Mutations in an antibody Fv against YoeB

The target is the bacterial endoribonuclease YoeB: MSVKFLDEAWEEYVAWQDEDHKTLKRINQLIKSIQRDGLESGLGKPERLKYQAGWSRRINQQDQLVYTVKAGQLVIVACKNHY

The starting Fv, with its heavy chain (HC) and light chain (LC) each numbered sequentially, is: VH: QITLKESGPTLVKPTQTLTLTCTFSGFPFSNWLIFISWIRQPPGKALEWLASITSWDPANNNPSLKSRLTVTKDTSKNQVVLTMTNMDPVDTATYYCARAQEGEDRGMGFQIWGQGTLVTVSS VL: DIQMTQSPSSLSTSVGDRVTITCRASQDIKNYLAWYQQKPGKAPKLLIYAADRLESGVASRFSGSGSGTDFTFTISSLQPEDVATYFCQQSERFPFTFGQGTKLEIK

Backbone model:
């Protein structure tokens, strides 16, 4: 399953490179877990979103990886907390 | 500064179709957790949620309005459009658009509202 | 659909008094409950989210409590500017629903 980042998610992902390398590595581990273990199993306590089609996994206490599947692609919607 | 503004007709005859536009600024609608919602309030009565939409998903519409209600989006224009067919005097209300951001523990509380537009349905 | 029932429907008290408004959900909504203030001719203003969390910029005299089906909104010391109608709203599931409101007046 190929991976696609939405524009805002990509900007967040790249920003982690300058802000916190450990967080970036965690995000990569979560993406690999999605590809290996499926949408609802594996690292980061996968949960369905409450109000929309998609899933989340915990990056850390403040940030979540949000993702969905469109046209057979894994779509990364967000990788930073937006509260 | 985040702003939302409702625009469209303020007087509609029974059976006509209402079209209202919510135009917003100060945030990218591509933000994955932002909901733009339509909420109405008949004079002196409770608020009624009509629909919510994100840049990602099609609208969730209040089933009490069934096929009368269509909500669409244009993310490039920062607009969300409400269309409601077969208007009736009971649909007279102030129509608000509102913004909420989904958070796992936050729920859907509407932090930012437009000023609202009163739509009167009468002959 | 989840019905939200507020009590009382109206309330008249004095400046400085403690005000308590209750909201009951017809089904378990966990903590997915918000409280709003609405003044005549104005849009609602979010005061409390997640049952007990104060929205940024909201005065600390406002508070909320409860979970499940029974919720309470409190103004610890009523101020003249608090004259308004107050609504609860659930967001546990679609369709989101609002209470009928409690009109608060000063004697």
């Amino acid at each position: 399953m190929s991976v696609k980042f939405l524009d805002e998610a990509w900007e967040e992902y790249v920003a982690w490179q300058d802000e916190d390398h450990k967080t970036l590595k965690r995000i990569n581990q979560l993406i690999k877990s999605i590809q290996r273990d499926g949408l609802e199993s594996g690292l980061g306590k996968p949960e369905r979103l409450k109000y929309q089609a998609g899933w989340s996994r915990r990056i850390n206490q403040q940030d979540q990886l949000v993702y969905t599947v469109k046209a057979g692609q894994l779509v990364i919607v967000a990788c930073k907390n937006h509260y | 500064q985040i702003t939302l503004k409702e625009s469209g007709p303020t007087l509609v005859k029974p059976t006509q179709t209402l079209t209202l536009t919510c135009t917003f600024s100060g945030f990218p609608f591509s933000n994955w957790l932002i909901f733009i919602s339509w909420i109405r309030q008949p004079p002196g009565k409770a608020l009624e949620w009509l629909a919510s939409i994100t840049s990602w998903d099609p609208a969730n519409n209040n089933p009490s309005l069934k096929s009368r209600l269509t909500v669409t989006k244009d993310t490039s224009k920062n607009q969300v459009v409400l269309t409601m067919t077969n208007m009736d005097p009971v649909d007279t209300a102030t129509y608000y658009c509102a913004r909420a951001q989904e958070g796992e523990d936050r729920g859907m509380g509407f932090q930012i509202w437009g000023q609202g537009t009163l739509v009167t349905v009468s002959s | 659909d989840i019905q939200m029932t507020q009590s009382p429907s109206s309330l008249s008290t004095s400046v400085g008094d403690r005000v308590t408004i209750t909201c009951r959900a017809s089904q378990d909504i966990k903590n997915y409950l918000a409280w709003y203030q609405q003044k005549p001719g104005k849009a609602p203003k979010l005061l409390i989210y997640a049952a007990d969390r104060l929205e940024s910029g909201v005065a600390s005299r406002f508070s909320g409590s409860g979970s499940g089906t029974d919720f309470t909104f409190t103004i610890s010391s009523l101020q003249p500017e608090d004259v308004a109608t107050y609504f609860c709203q659930q967001s546990e599931r679609f369709p989101f629903t609002f209470g009928q409101g409690t009109k608060l007046e000063i004697k």

Every structure and binding outcome described here is a computational prediction, not a measurement.

1. Q: What is the predicted verdict on HC Pro28Ala? A: Neutral. The proline, in CDR-H1, only grazes target Glu8, and alanine makes no lasting contact with the target. Neither that light touch nor the stiffness of the proline ring seems to matter much here. The starting design remains the parent, the best design so far and the one each new mutant is built on and compared with.

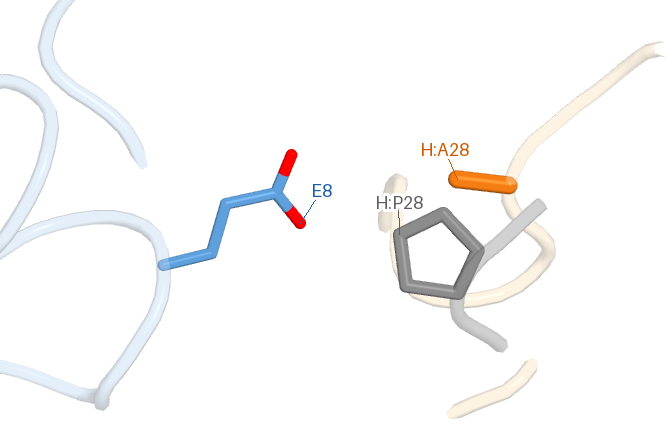
HC Pro28Ala beside target Glu8, with the old side chain in gray, the new one in orange and the target in blue. The close-ups each come from a single predicted structure, whose polar contacts are dashed; the text goes by what most predictions agree on, which may be fewer bonds.

2. Q: Do HC Trp56Tyr, HC Pro58Asp and LC Phe94Tyr together improve predicted binding? A: No, they make it far worse. In the parent's CDR-H2, Trp56 lies against target Leu6, Thr68 and Lys70, while Pro58 has no steady partner on the target. LC Phe94, in CDR-L3, rests against target Tyr51. The mutant cannot be placed on the target with confidence, so we have no new contacts to read and cannot blame any one mutation. The parent stays.

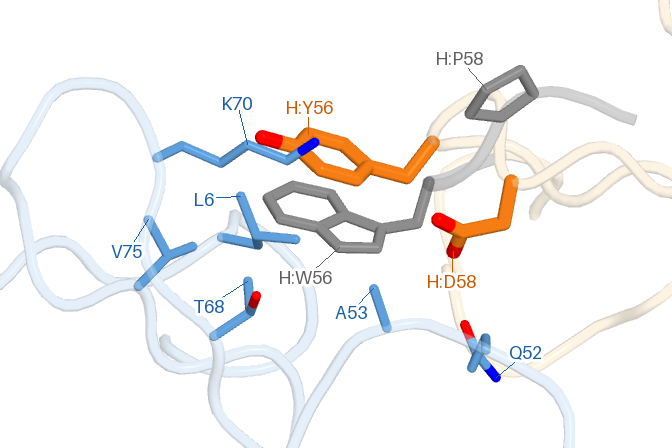
HC Trp56Tyr and Pro58Asp laid onto the parent's pose, with target Leu6, Gln52, Ala53, Thr68 and Lys70.

3. Q: Would HC Asp105Tyr be expected to make this Fv worse or better at binding? A: Much worse. This CDR-H3 aspartate has no persistent contact with the target, yet with tyrosine there the Fv has no dependable binding pose. The contacts do not explain the loss. Perhaps trading a small acid for a bulky ring disturbs the loop. We keep the aspartate.

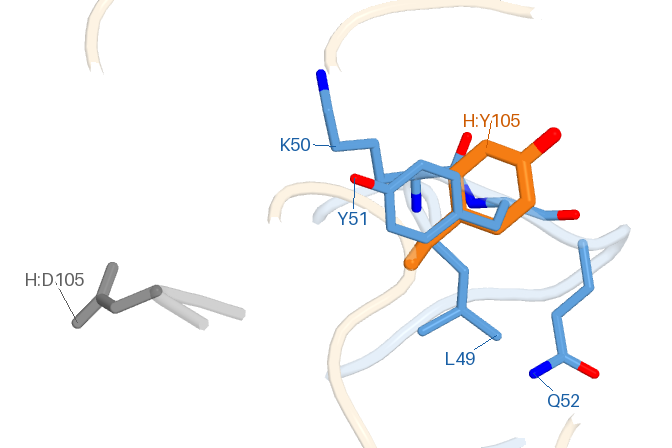
HC Asp105Tyr overlaid on the parent's pose, with target Leu49, Lys50, Tyr51 and Gln52.

4. Q: What is the computed verdict on HC Leu33Tyr with LC Tyr32Glu and LC Phe94Ile? A: Strongly detrimental. HC Leu33, in CDR-H1, just brushes target Gln52, whereas LC Tyr32, in CDR-L1, lies along target Lys50 and LC Phe94 meets target Tyr51. The mutant's placement is uncertain. It removes aromatic rings that cover the target and adds one where there may be little room, but we cannot separate these effects. None of the mutations is kept.

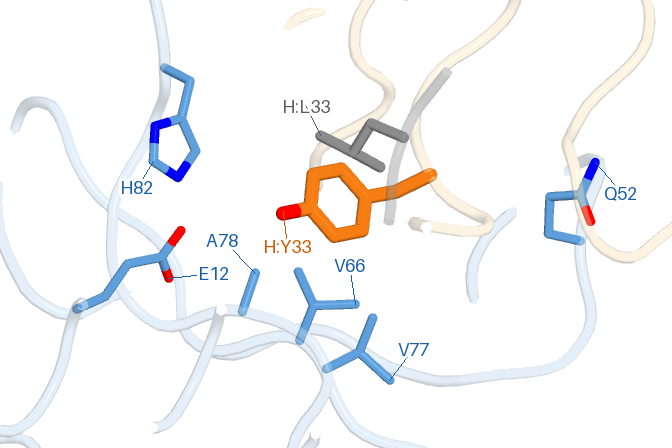
HC Leu33Tyr with target Glu12, Gln52, Val66, Val77, Ala78 and His82.

5. Q: Does HC Phe35Glu improve modelled binding? A: No, it makes binding far worse in the model. This CDR-H1 phenylalanine presses against target Tyr51 and Gln52, and the glutamate mutant finds no convincing pose. A likely reason is that the mutation removes a broad nonpolar face and asks a charged group to shed water with no obvious counter-charge. Phenylalanine stays.

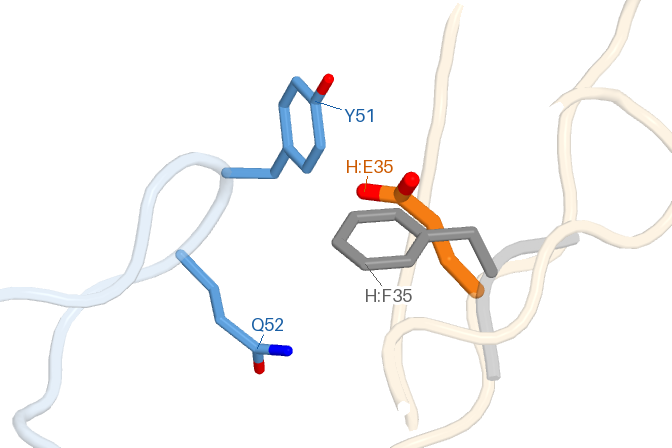
HC Phe35Glu laid onto the parent's pose, with target Tyr51 and Gln52.

6. Q: Hypothetically, would HC Gly107Tyr make predicted binding worse or better? A: Worse, by a wide margin. Gly107 sits in CDR-H3, just within reach of target Tyr51, and its neighbour HC Met108 holds that tyrosine through packing and a backbone hydrogen bond. No reliable complex emerges for the mutant. A large ring may crowd this spot, or the loop may need a backbone shape that glycine adopts most easily. The parent is unchanged.

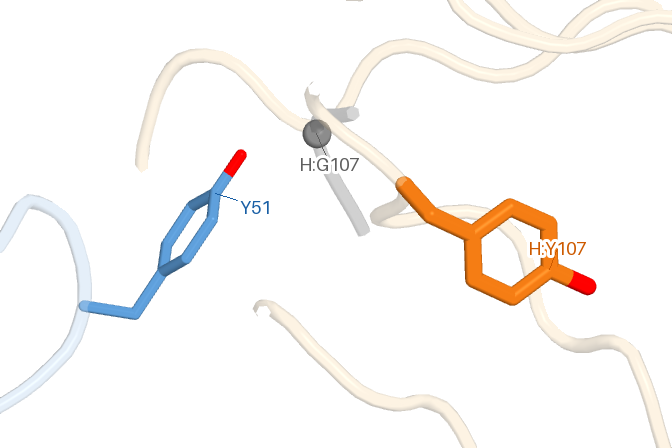
HC Gly107Tyr superimposed on the parent's pose, beside target Tyr51.

7. Q: And the predicted verdict on HC Gly107Met? A: Strongly detrimental. Glycine's light touch on target Tyr51 again gives way to an uncertain pose. Methionine is flexible and unbranched, so the trouble is not peculiar to a rigid ring. We can infer that the position needs glycine's small size or its backbone freedom, and glycine is retained.

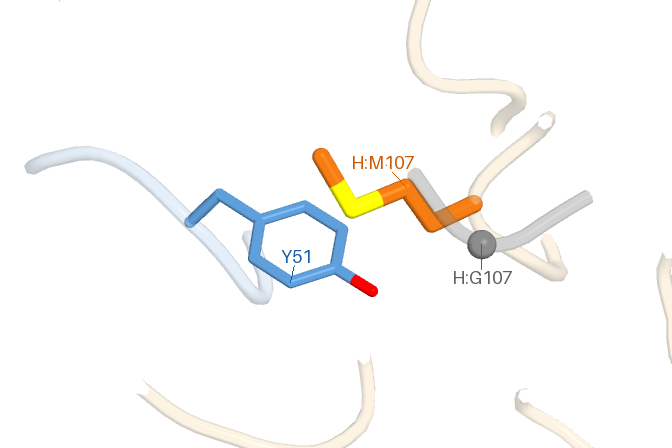
HC Gly107Met superimposed on the parent's pose, beside target Tyr51.

8. Q: Do HC Pro28Tyr, Trp56Val and Asp57Tyr together improve computed binding? A: No, they are roughly neutral. HC Tyr28 leans on target Glu8, which proline only grazes. In CDR-H2, Tyr57 settles against target Gln52 and Ala53, where aspartate makes glancing contact with those residues and Lys70. HC Val56, however, gives up tryptophan's packing against target Leu6, Thr68 and Lys70, keeping just a faint touch on Leu6. The gains and losses plausibly cancel, and the mutant is not carried forward.

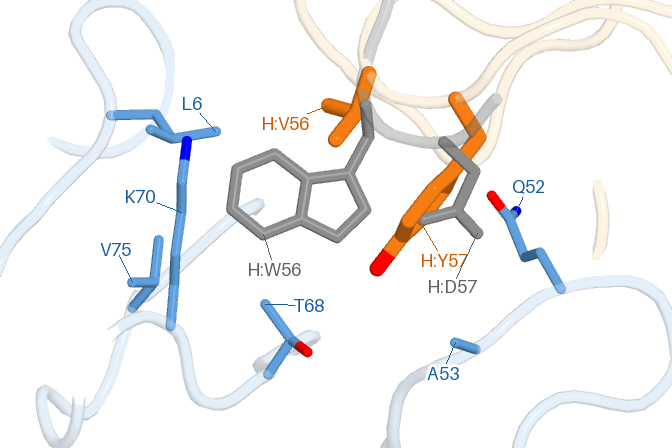
HC Trp56Val and Asp57Tyr with target Leu6, Gln52, Ala53, Thr68 and Lys70.

9. Q: Would we expect HC Trp32Tyr to make binding worse or better? A: Neither, by the prediction. Both residues hydrogen-bond to target Gln52 through their CDR-H1 backbone. Tryptophan covers target Val66 and Val77. Tyrosine keeps Val77 and loses Val66, but it also fits against target Gln52 and Ala53 and hydrogen-bonds to the Ala53 backbone. This looks like an even trade of nonpolar contact for polar contact, and the parent keeps tryptophan.

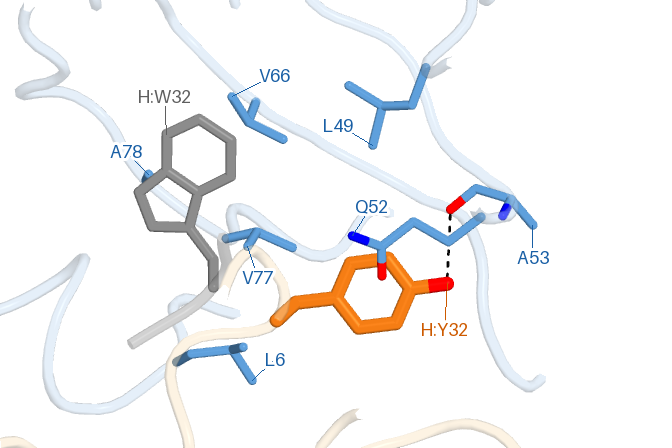
HC Trp32Tyr among target Leu6, Leu49, Gln52, Ala53, Val66, Val77 and Ala78.

10. Q: What is the modelled verdict on HC Asp57Asn? A: Neutral. Aspartate skims target Gln52, Ala53 and Lys70, while its uncharged counterpart forms a hydrogen bond to Gln52. Elsewhere, HC Pro28 comes to rest against target Glu8. A new hydrogen bond need not bring a net gain, possibly because it replaces bonds to water. The mutation is not adopted.

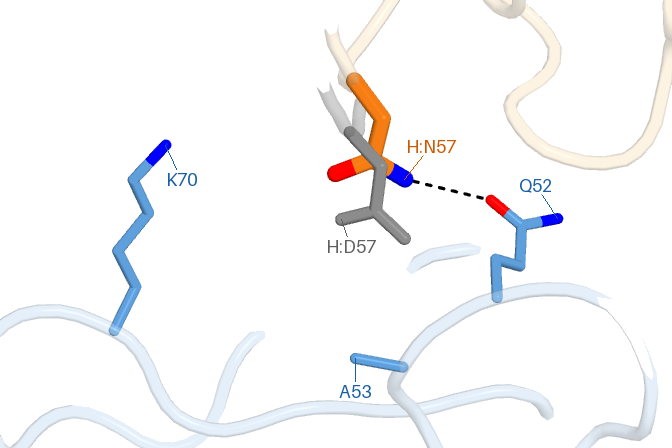
HC Asp57Asn with target Gln52, Ala53 and Lys70.

11. Q: Does HC Arg106Phe improve predicted binding? A: No, it makes it much worse. This CDR-H3 arginine has only marginal contact with target Tyr83, and the phenylalanine mutant cannot be positioned reliably. So slight a contact does not account for so large a loss. The loop may depend on a charged, water-friendly side chain here, and we keep arginine.

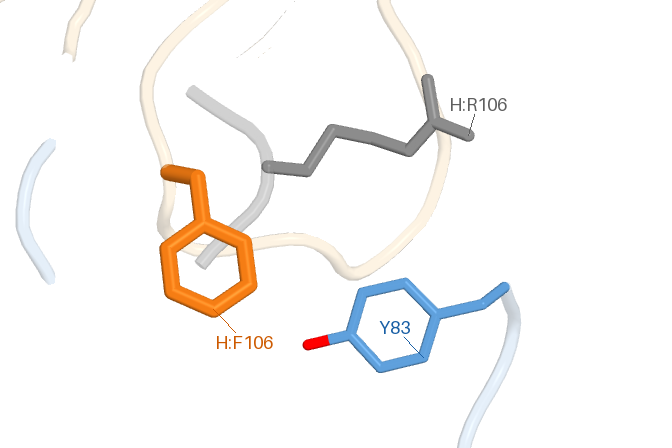
HC Arg106Phe overlaid on the parent's pose, beside target Tyr83.

12. Q: Hypothetically, would HC Pro58Asp make computed binding worse or better? A: Better. Neither residue makes steady contact with the target from this CDR-H2 position, and the changes appear elsewhere. HC Asn31 gains a hydrogen bond to the backbone of target His82, HC Thr54 closes against target Gln52, and HC Trp56 hydrogen-bonds to that same glutamine. In exchange, HC Trp32 loses its packing with target Val77, and HC Trp56 loses its packing with target Leu6 and Lys70. Removing proline's constraint may let the loop settle differently. Notice that this mutation was part of mutant 2, whose result concealed its value alone. This mutant becomes the parent.

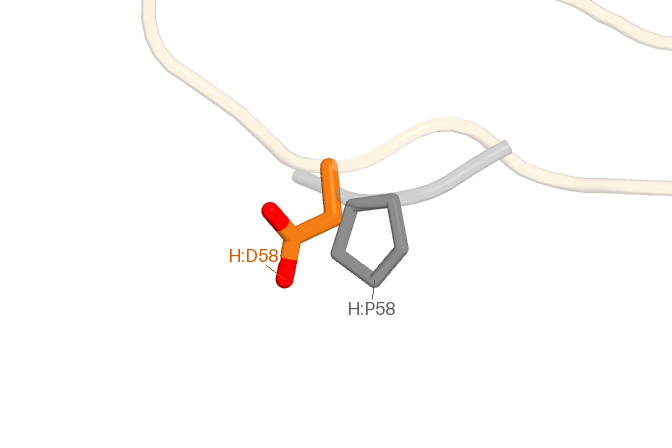
HC Pro58Asp, with no target residue near enough to be drawn.

13. Q: What is the predicted verdict on HC Asn31Val, HC Gly107Arg and LC Glu92Val together? A: Strongly detrimental. In CDR-H1, Asn31 sits against target His82 and hydrogen-bonds to its backbone. In CDR-L3, Glu92 holds target Lys50 by a salt bridge and a backbone hydrogen bond. Valine's side chain can supply neither a hydrogen bond nor a charge, and arginine adds bulk near target Tyr51, where the other replacements for HC Gly107 fare badly. Any of these could contribute, but the mutant gives no trustworthy pose to inspect. The parent stands.

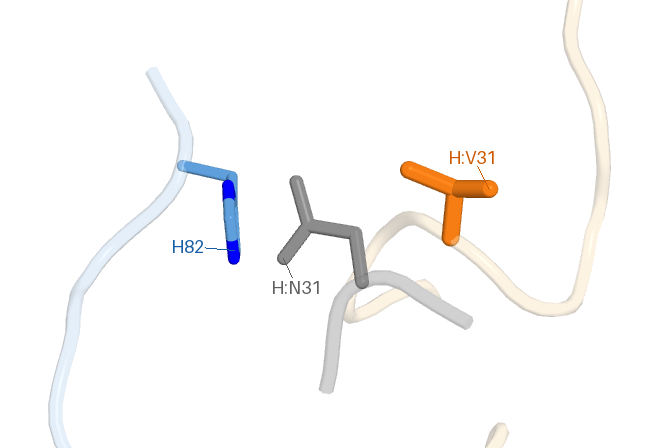
HC Asn31Val laid onto the parent's pose, beside target His82.

14. Q: Does HC Leu33Arg improve modelled binding? A: Yes. In the current parent, this CDR-H1 leucine lies against target Tyr83. Arginine instead hydrogen-bonds to target Gln64 and Asn81. Its long side chain ends in a group rich in hydrogen-bond donors, which probably suits these polar residues in a way leucine cannot. The mutation joins HC Pro58Asp in the new parent.

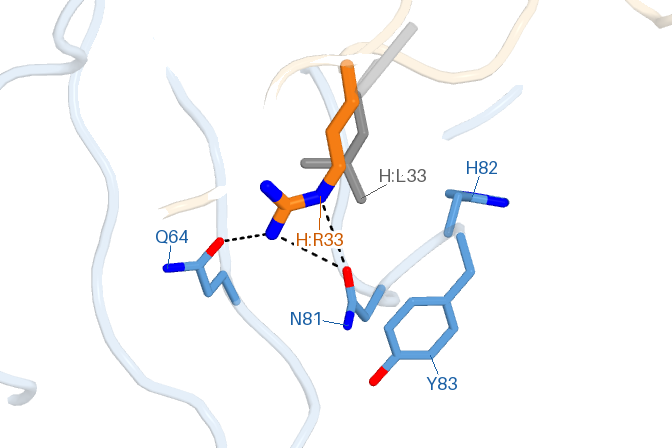
HC Leu33Arg with target Gln64, Asn81, His82 and Tyr83.

15. Q: Would HC Trp56Tyr, HC Glu102Ile and LC Phe94Tyr together be expected to make binding worse or better? A: Better. In this parent, HC Trp56 contacts target Leu6, Gln52, Thr68, Lys70 and Val77 and hydrogen-bonds to Gln52. Tyrosine keeps that packing except at Lys70. It loses the Gln52 hydrogen bond but bonds to the backbone of target Ala53 and, through its own backbone, to Lys70. In CDR-H3, Ile102 gives up glutamate's hydrogen bond to target Gln52 and stays against target Tyr51, now with a nonpolar side chain. LC Tyr94 keeps phenylalanine's contact with Tyr51 and adds a hydrogen bond to its backbone. HC Arg33 also gains packing against target Tyr83. No single mutation can take the credit. Both tyrosines were in mutant 2, so their effect seems to depend on the surrounding sequence. All three mutations are carried forward.

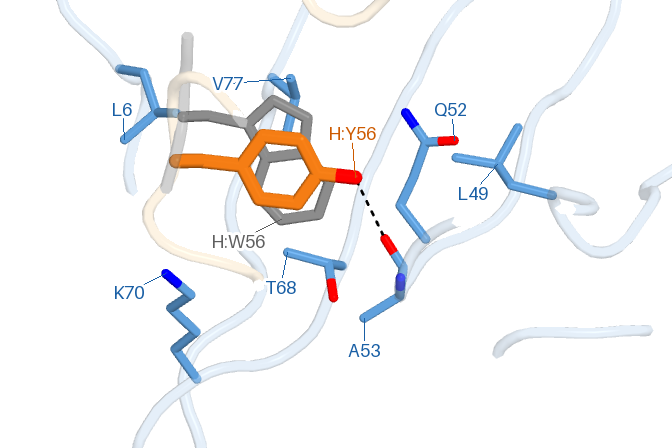
HC Trp56Tyr with target Leu6, Leu49, Gln52, Ala53, Thr68, Lys70 and Val77.

The best design of the series is mutant 15, which carries HC Leu33Arg, Trp56Tyr, Pro58Asp and Glu102Ile with LC Phe94Tyr. It is predicted to bind far better than the starting design, and its interface is modelled with confidence.

Its sequence is: VH: QITLKESGPTLVKPTQTLTLTCTFSGFPFSNWRIFISWIRQPPGKALEWLASITSYDDANNNPSLKSRLTVTKDTSKNQVVLTMTNMDPVDTATYYCARAQIGEDRGMGFQIWGQGTLVTVSS VL: DIQMTQSPSSLSTSVGDRVTITCRASQDIKNYLAWYQQKPGKAPKLLIYAADRLESGVASRFSGSGSGTDFTFTISSLQPEDVATYFCQQSERYPFTFGQGTKLEIK

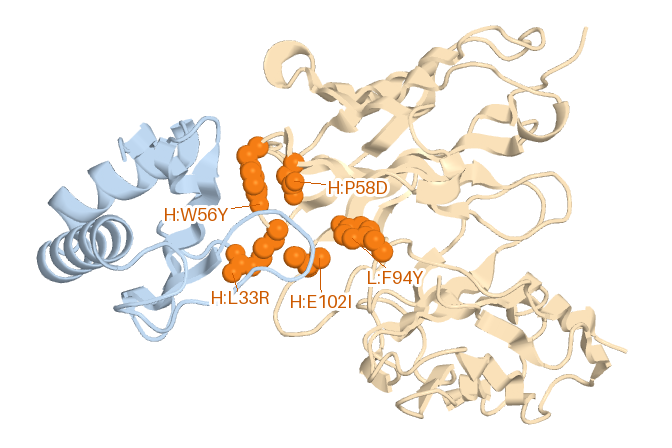
The whole final complex, with the target in pale blue, the Fv in pale orange and the side chains that differ from the start as orange spheres.

So what does YoeB want from a binder? The predictions favor a close grip on the target loop from Lys50 to Ala53. Target Tyr51 is surrounded by aromatic and other nonpolar side chains at HC Phe35, Ile102 and Met108 and LC Tyr94 and Phe96, with hydrogen bonds from LC Ser91, LC Tyr94 and the HC Met108 backbone. Target Lys50 is met by a ring at LC Tyr32 and an acid at LC Glu92.

Beside that loop, the predictions favor aromatic residues at HC positions 32 and 56, which between them cover target Leu6, Gln52 and the strand residues Val66, Thr68 and Val77. They prefer aspartate to proline at HC 58, which in the final complex reaches target Gln52 and Ala53. The target's C-terminal end suits polar partners: HC Arg33 hydrogen-bonds to Asn81, Tyr83 and nearby Gln64, HC Asn31 to the His82 backbone, and HC Glu104 to Tyr83.

The predictions disfavor an acid at HC 35, bulk in place of HC Gly107, and aromatic replacements for HC Asp105 or Arg106, even though those CDR-H3 residues hardly meet the target. They also advise caution in stripping rings or charge from the LC residues around target Lys50 and Tyr51, although such changes were tried only in combination with others.